# A nanobody against YfaZ: interface design review

YfaZ is a bacterial protein from the Pseudomonadota, and the sequence used here may be a single domain of it. The site spans several β-strands and their adjoining loops, with nonpolar side chains lying among acidic and basic ones.

Target sequence: MLRKILAISLMSVATLSSADTLDIGLSNTTAQFKYGVASGLAGKSEMYAELMYNDKNSIIGGVGLLVANDEMNVPGLTIGVGGKAVVAIIKETPARNKASAIALGAQVRYELPSERRLAFAGELYLAPKIITYGDADRYQQYGARAEFSISPQVQVYGGYRKTWFVLKNTSTEAVLINGPHLGVQLSF

Starting nanobody: DVQLVESGGGLVQPGGSLRLSCAASGFTFSDYAMGWFRQAPGKEREFIGAISWDGDPTFYAISEKGRFTISRDNSKNTLYLQMNSLRPEDTAVYYCAKIMRGLNPPPKRPDYWGQGTLVTVSS

The two are predicted to dock like this:
């Protein structure tokens, strides 16, 4: 855990250069980082980089693009679609495995109209065999979290995430992340 | 179509006061945070402050604290900027902006801008 936190902290310092977001999530077994910037690609979009590390020394990193629409006819609701390219070193099985994927996904976020400091968010990403490479046939991620804004710049959250690959040779699941986590998001 | 129309700019003497308005249409005004920005000649656009959908809480750039007050009237779809103790350095085009709600990561960025209103602070 401490070694993973130090690596994550070093990466975060290297990327603080503009008005962006930094997301740090921790559980008993995982550390998760995400750094986001606004982008003009495909209109109103966000680009992000992410890094996840677990207690079996598996690592997954990625970059993504997310296009959001907050002009729905439901107050407080934002929906988005996007994709990400991920690469992983998988150590959940006896053989060391390497995989990559281009995953497509969607996110939703709902700010509670009666208390806008409170929000709920969900995500889903999928990569079927045709866009999964290396030692895996499939990649999937889903999660949900509840968020509370301490200030416009600082949000804390608790949530659940599952991230896994289905391995090519054995058709077994390599589950990299599965469980509850807590975190903080900084906007600057 | 989202439209933001600033008004109330003009010439004012140093030490004076000015109130800017921003009329909003084409979206549910009360559902979004709003912001004020300014751009002096030859400089990049500068954040002044923002106000939540209900008028509370507000956030200001530290350099503008105490002189500028942002308010809104959701029944009139109007955002306001009250500027006091004006200085020649406040000379700029002032812009109203709609602030996008976000996902994860949530963007804290404007997605629509007004045309701007010129404020000149000069003797």
């Amino acid at each position: 855990m401490l070694r993973k936190i130090l690596a994550i902290s070093l990466m975060s310092v290297a990327t603080l250069s503009s008005a962006d977001t930094l997301d740090i999530g921790l559980s008993n077994t995982t550390a998760q980082f995400k750094y986001g910037v606004a982008s003009g690609l495909a209109g109103k979009s966000e680009m992000y980089a992410e890094l996840m590390y677990n207690d079996k020394n598996s690592i997954i990193g990625g970059v993504g693009l997310l296009v959001a629409n907050d002009e729905m006819n439901v107050p407080g609701l934002t929906i988005g679609v996007g994709g990400k390219a991920v690469v992983a070193i998988i150590k959940e099985t006896p053989a060391r495995n390497k995989a990559s994927a281009i995953a497509l996904g969607a996110q939703v976020r709902y700010e509670l109209p009666s208390e806008r400091r409170l929000a709920f968010a969900g995500e889903l990403y999928l990569a079927p065999k045709i866009i999964t490479y290396g030692d895996a046939d499939r990649y999937q991620q889903y999660g949900a979290r509840a968020e509370f804004s301490i200030s416009p710049q600082v949000q804390v959250y608790g949530g659940y995430r599952k991230t896994w690959f289905v391995l090519k040779n054995t058709s077994t699941e390599a589950v990299l992340i599965n469980g509850p986590h807590l975190g903080v998001q900084l906007s600057f | 179509d989202v439209q933001l129309v600033e008004s109330g700019g003009g010439l004012v003497q140093p030490g004076g006061s000015l109130r800017l308005s921003c009329a909003a249409s084409g979206f549910t005004f009360s559902d979004y945070a709003m912001g004020w920005f300014r751009q002096a000649p030859g400089k990049e656009r500068e954040f002044i402050g923002a106000i939540s959908w209900d008028g509370d809480p507000t956030f200001y750039a530290i350099s503008e604290k105490g002189r500028f007050t942002i308010s809104r009237d959701n029944s009139k779809n109007t955002l306001y900027l009250q500027m006091n103790s004006l200085r020649p350095e406040d000379t700029a085009v002032y812009y109203c902006a709609k602030i996008m709600r976000g996902l994860n990561p949530p963007p804290k960025r404007p997605d629509y801008w007004g045309q701007g209103t010129l404020v000149t602070v000069s003797s």

All structures here are modelled, and every effect on binding is predicted by scoring those models, with nothing measured. Residues are numbered sequentially along each chain, without an antibody numbering scheme. Each design is made from the best design so far and compared with it.

## The CDR3 base and the central strands

The first design carries K98S, at the base of the binder's CDR3, where the lysine forms a salt bridge with target D70. It is predicted to bind far worse, and the starting design stays. The model finds no reliable placement for this variant, so its contacts are unknown. Serine is short and neutral, and probably leaves the acidic target loop without a useful countercharge.

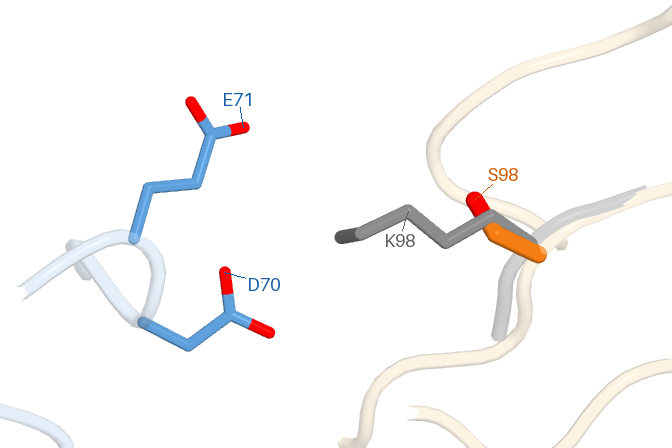
K98S is overlaid on the earlier design's pose, with the old side chain gray, the new one orange and target D70 and E71 blue. These views use one predicted model apiece and draw its polar contacts as dashes; a bond that most other predictions lack is treated as absent in the text.

The next design combines D31W in CDR1 with L103E in CDR3. Binder D31 holds target R116 through a salt bridge and a backbone hydrogen bond, while L103 rests against target L66, A68, T78, Q107, V108 and R109. The pair scores far below the start and is dropped. No dependable complex emerges. Burying a carboxylate on a partly nonpolar patch could be costly, as could losing the salt bridge, and the effects cannot be separated.

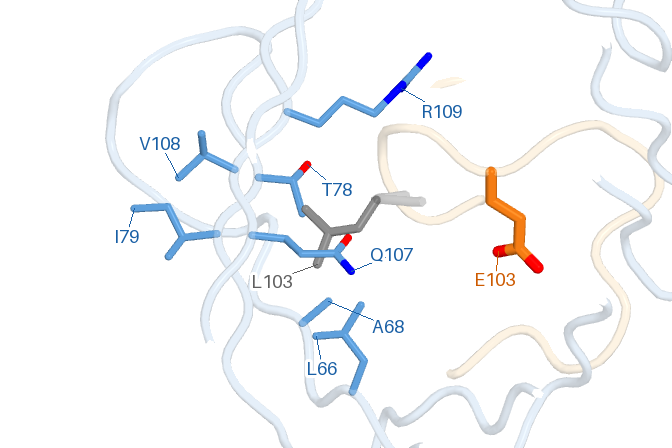
L103E is overlaid on the earlier pose beside target L66, A68, T78, Q107 and V108.

N104Q and K108A both change CDR3. Binder N104 hydrogen-bonds to target R145 and Q185 and, through its backbone, to Q107; binder K108 bonds to the backbone of target P152. Predicted binding is about the same, and the start is retained. Q104 now lies against target K34, and A108 has no lasting contact. Binder L103 adds contact with target G80, while binder R109 loses its salt bridge to target E46. The original hydrogen bonds appear dispensable, or else the new packing offsets their loss.

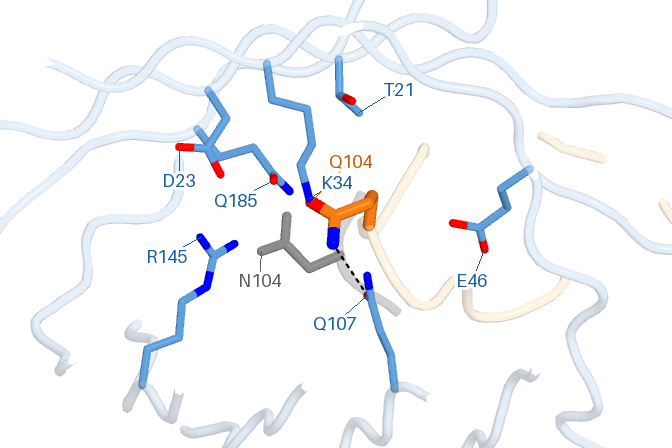
N104Q is shown with target K34, Q107, R145 and Q185.

## CDR2 and the CDR3 contacts with the target loops

P57L in CDR2 comes with M100F in CDR3. The proline has no consistent target contact, and the methionine lies against target K44, A68 and D70. This design is predicted to bind better, and both replacements are carried forward.

L57 reaches target R117 and P152, while F100 keeps the methionine's partners. Binder R101 and the backbone of G102 gain hydrogen bonds to target T78. Against that, binder K98 comes near the like charge of target K44, binder R109 loses its salt bridge to target E46, and binder Y112 loses its bond to target E71. Added nonpolar contact from leucine and a more rigid side chain at position 100 are both plausible contributors, but neither is tested alone.

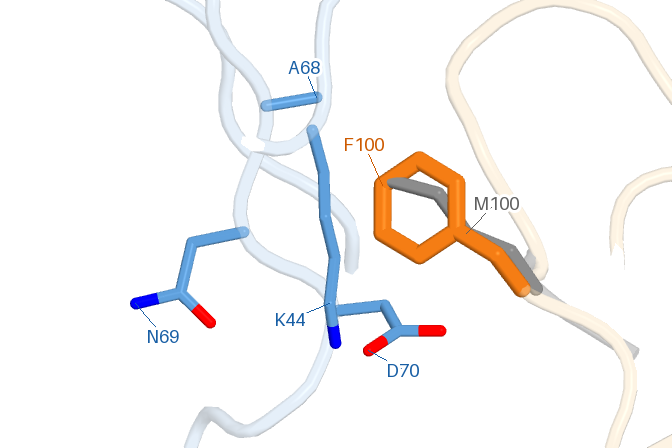
M100F is shown with target K44, A68, N69 and D70.

The binder next receives I99R and R109Y. I99 only grazes target D70, whereas binder R109 lies against target A38 and K44 and hydrogen-bonds to the backbone of S39 and S45. The calculation strongly disfavors the pair, which is set aside. The binding pose is uncertain. Tyrosine probably cannot reproduce arginine's backbone bonds, and arginine at position 99 may disturb the base of the loop despite the acid nearby.

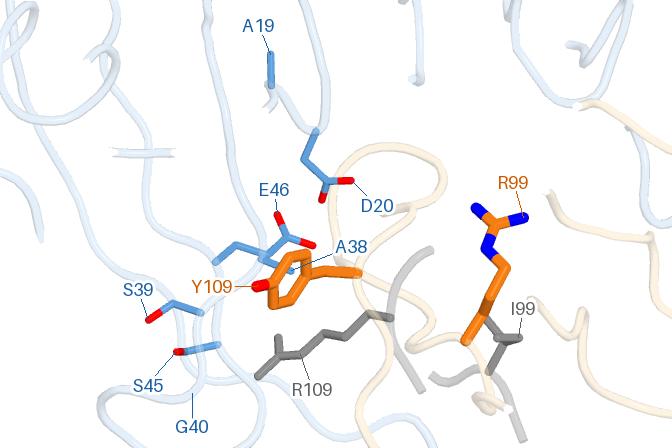
The design with R109Y and I99R is shown near target A38, S39, S45 and E46.

R101K exchanges one positive side chain for another in CDR3. The arginine packs against target D70, G76 and E111, and hydrogen-bonds to T78 and the backbone of D70 and L77. Predicted binding is weaker, so arginine stays. Lysine keeps only the packing on D70 and the bond from its own backbone to that residue. Elsewhere, binder K98 gains a salt bridge to target E71, and binder P105 leaves target Q155. Charge alone seems insufficient here: arginine's flat guanidinium group can donate hydrogen bonds across a span that lysine's amine cannot cover.

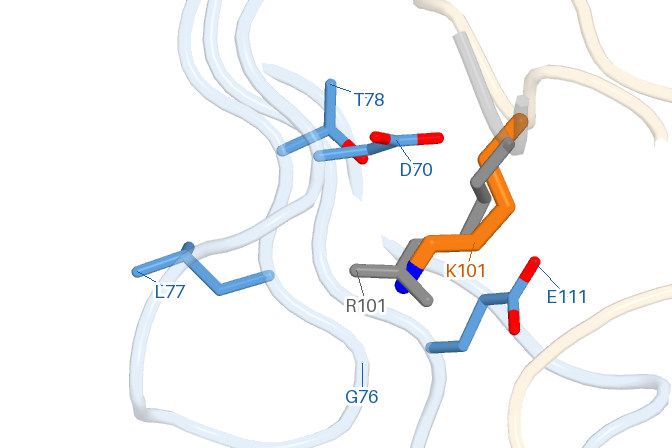
R101K is shown with target D70, G76, L77, T78 and E111.

F100H is paired with K108L. Binder F100 sits against target K44, A68 and D70, and K108 at this stage just brushes target S18, A19 and F188. The design scores far below the best design so far and is not kept. It cannot be placed on the target with confidence. The smaller, more polar histidine may cover A68 and the aliphatic stem of K44 poorly, although removing the lysine could also matter.

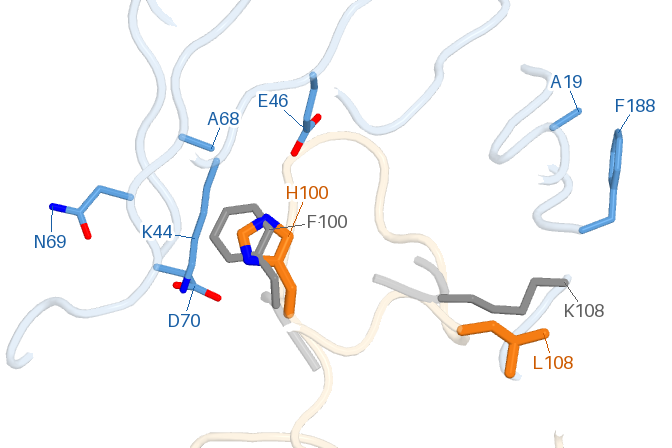
F100H and K108L are shown with target A19, K44, A68, D70 and F188.

## The CDR3 tip and its flanks

P106N changes a binder proline that makes only glancing contact with target Q155 and S187. The replacement is expected to help, and this becomes the best design so far. N106 packs against target A19 and S187 and hydrogen-bonds to the backbone of D20. Its neighbors adjust too: L103 gains packing on target R109, N104 on target E46 and P107 on target P152, while L103 gives up a backbone bond to E46. Asparagine offers hydrogen-bond donors that proline lacks, and its freer backbone may let the loop settle closer.

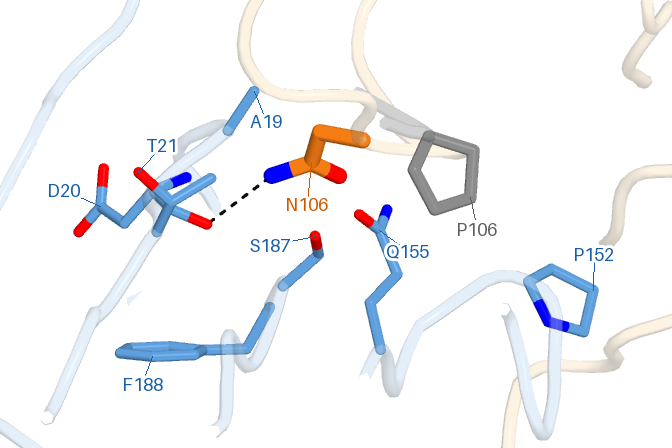
P106N is shown with target A19, D20, Q155 and S187.

F100G and L103F remove one aromatic ring from CDR3 and add another. Binder F100 covers target K44, A68 and D70, and L103 occupies the strand patch around target L66, T78 and V108. Predicted binding is much weaker, and neither replacement is kept. With no trustworthy pose, the cause is open. Glycine removes a packing surface and loosens the loop, while phenylalanine may be too bulky for the leucine's place.

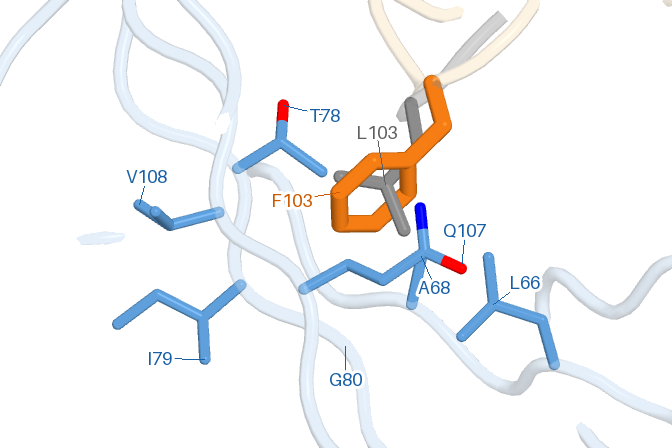
L103F is shown with target L66, A68, T78, Q107 and V108.

Another design joins F59R in CDR2 to R109G in CDR3. Binder F59 rests on target P152 and Q153; binder R109 now lies against target A19 and A38 and still bonds to the backbone of S39 and S45. Together the replacements are expected to hurt greatly, and they are discarded. The model does not settle on a complex. Glycine cannot supply the arginine's side-chain bonds, and a flexible, charged residue is probably a poorer partner for P152 than an aromatic ring.

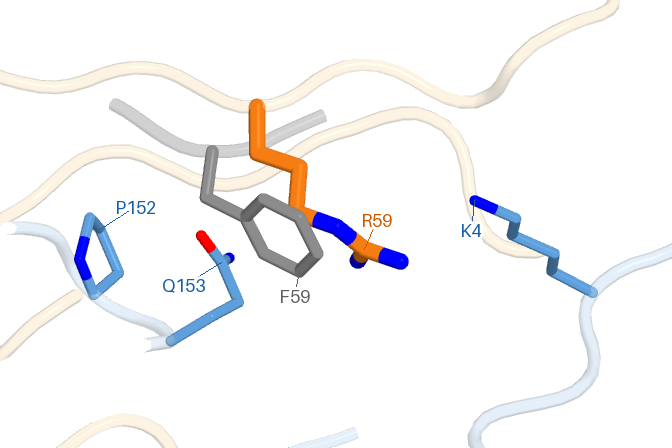
F59R is shown with target K4, P152 and Q153.

G102R and R109L come next. Binder G102 makes a backbone hydrogen bond to target T78, and binder R109 reaches target A19, A38, S39 and S45 as before. This design is predicted to bind far worse and is dropped. L109 preserves the packing on A19 and A38 but not the backbone bonds, and R102 bonds to the backbone of target S45. The backbone bond to T78 passes to binder R101, and binder L103 loses target L66. The shifts suggest that the loop rearranges around a large side chain, though either replacement could carry the penalty.

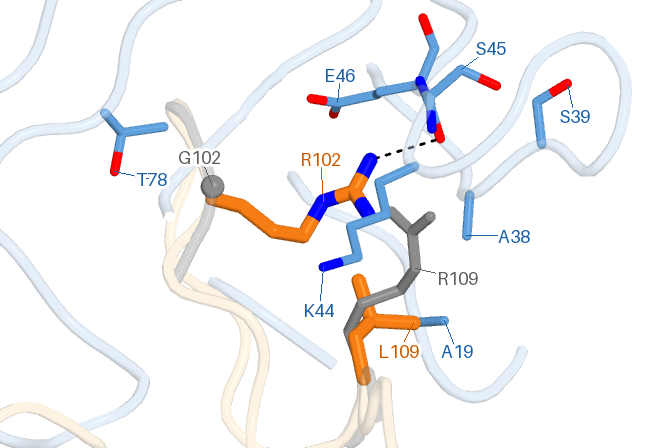
R109L and G102R are shown with target A19, A38, S39, S45 and T78.

L57F and P105Y place aromatic rings in CDR2 and CDR3. Binder L57 touches target R117 and P152; P105 touches target R109 and Q155 and makes a backbone bond to S187. The pair is heavily disfavored by the calculation, leaving the best design so far unchanged. Both rings now pack only on P152. The S187 bond survives, but binder L103 loses target R109. The rings may be crowding the same spot, where the smaller residues spread over more of the surface.

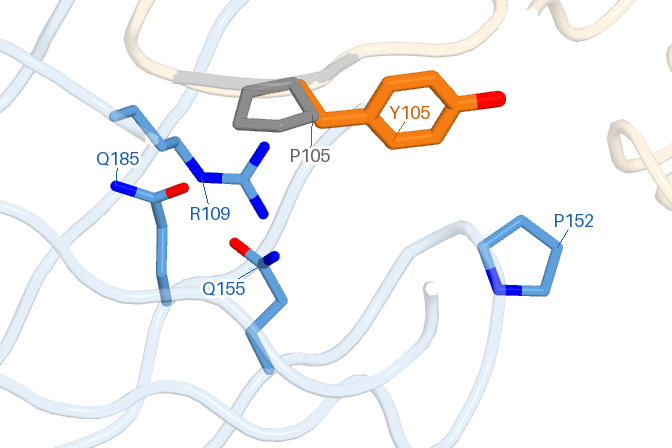
P105Y is shown with target R109, P152, Q155 and Q185.

## The strand surface around target T78

G102T, made alone, puts a β-branched side chain on the binder glycine whose backbone bonds to target T78. It scores far below the best design so far, and glycine stays. T102 loses that bond and only skims target T78 and R109, while the backbone of binder R101 bonds to T78 instead. The loop probably needs either the close approach or the backbone angles that glycine allows.

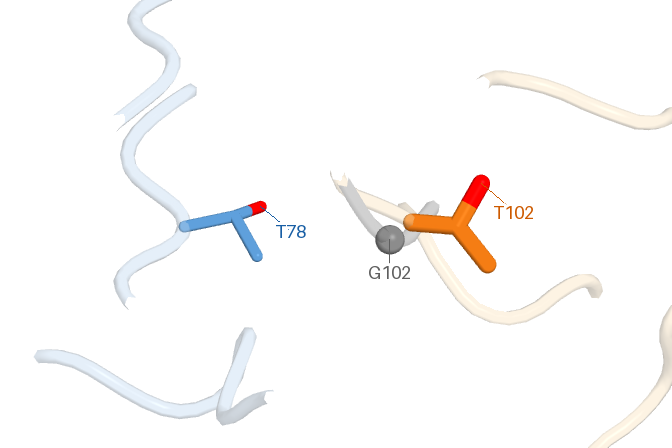
G102T is shown with target T78.

G102Q tries a longer, more flexible side chain at the same contact with target T78. The design is predicted to bind worse and is not retained. Q102 also has only faint contact with target T78 and R109. Binder D31 loses its bonds to target R116 and binder F100 loses target A68, although binder R109 gains a bond to the backbone of target A19 and a salt bridge to E46. Glutamine may be easier to accommodate than threonine, which branches next to the backbone, but both seem to disturb the fit.

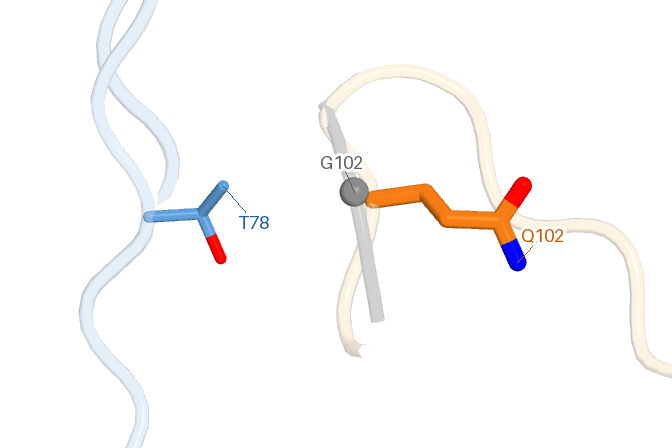
G102Q is shown with target T78.

L103I moves the branch point of the binder side chain lying on target L66, A68, T78, Q107, V108 and R109. The design scores about level with the best design so far, which keeps its leucine. Isoleucine holds L66, T78, Q107 and V108 but not A68 or R109, and binder G102 loses its bond to T78. A similar aliphatic volume appears sufficient. The result also suggests that losing the T78 bond does not by itself explain the penalties at position 102.

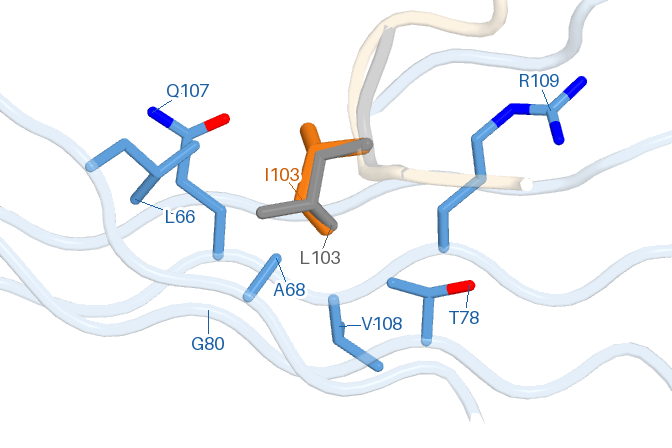
L103I is shown with target L66, A68, T78, Q107, V108 and R109.

## Contacts at target R116 and Q155

W53Y replaces the CDR2 tryptophan that lies against target R116. Predicted binding is essentially unchanged, and tryptophan is retained. Tyrosine packs on the same arginine, while binder P105 loses contact with target Q155. Either ring can plausibly offer the flat aromatic face that suits an arginine side chain.

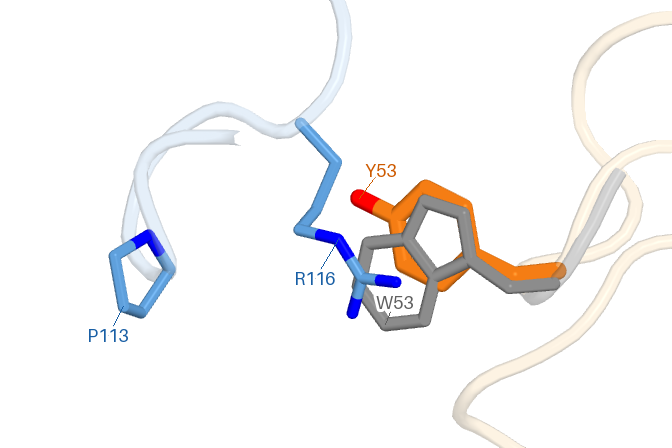
W53Y is shown with target P113 and R116.

P105S replaces the CDR3 proline that rests on target R109 and Q155 and bonds through its backbone to S187. The replacement is expected to hurt, so proline stays. Serine keeps Q155 and the S187 bond but loses target R109. Binder L103 also loses that arginine, and binder N104 leaves target E46. The compact, rigid proline probably both packs and positions its neighbors, which would also fit the design containing P105Y.

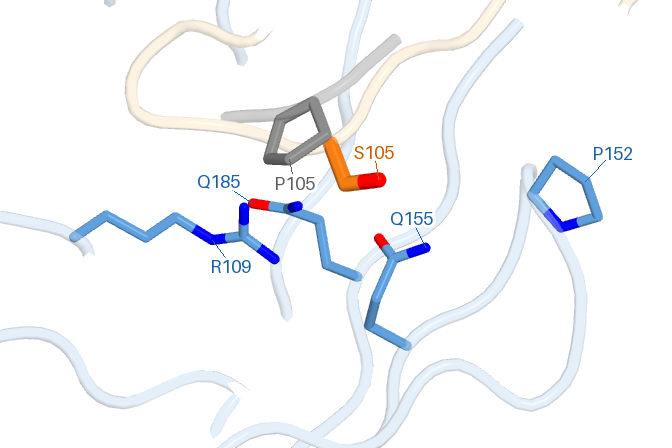
P105S is shown with target R109, P152, Q155 and Q185.

## The whole interface

The best design overall carries P57L, M100F and P106N. It is predicted to bind far better than the start, with moderate confidence in the modelled interface.

Final nanobody: DVQLVESGGGLVQPGGSLRLSCAASGFTFSDYAMGWFRQAPGKEREFIGAISWDGDLTFYAISEKGRFTISRDNSKNTLYLQMNSLRPEDTAVYYCAKIFRGLNPNPKRPDYWGQGTLVTVSS

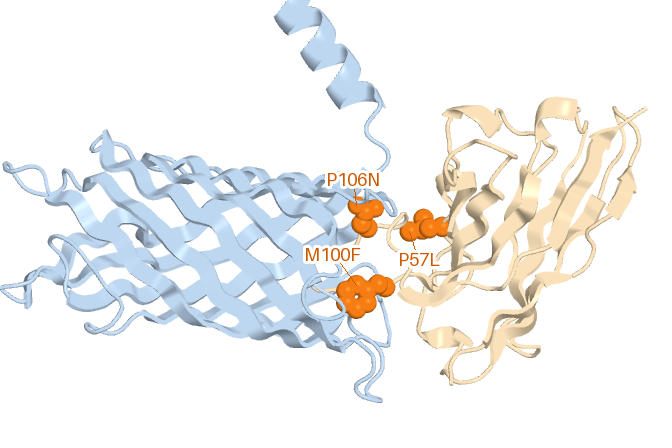
The final complex shows the target in pale blue and the binder in pale orange, with side chains that differ from the start as orange spheres.

The predictions favor a binder whose CDR3 lies closely across the target strands. Single replacements give the clearest guidance: arginine at binder position 101 for hydrogen bonds around target D70 and T78, glycine at 102, proline at 105, and asparagine over proline at 106 to reach the backbone of target D20. Lysine is strongly favored over serine at 98 in the starting design, although its salt bridge is not a steady feature of the final model.

Binder position 103 accepts leucine or isoleucine, and 53 accepts tryptophan or tyrosine, while 104 and 108 tolerate glutamine and alanine together. Leucine at 57 and phenylalanine at 100 are favored as a pair. Binder R109 looks worth keeping for its bonds to the target backbone, since every design without it scores far lower, though each also carries another replacement.

The calculations argue against adding a side chain at binder position 102, using lysine at 101 or giving up the proline at 105. Less certainly, because the evidence comes from paired replacements, they disfavor charge or aromatic bulk at 103, a small or polar residue at 100, rings at both 57 and 105, and the loss of binder D31 or F59.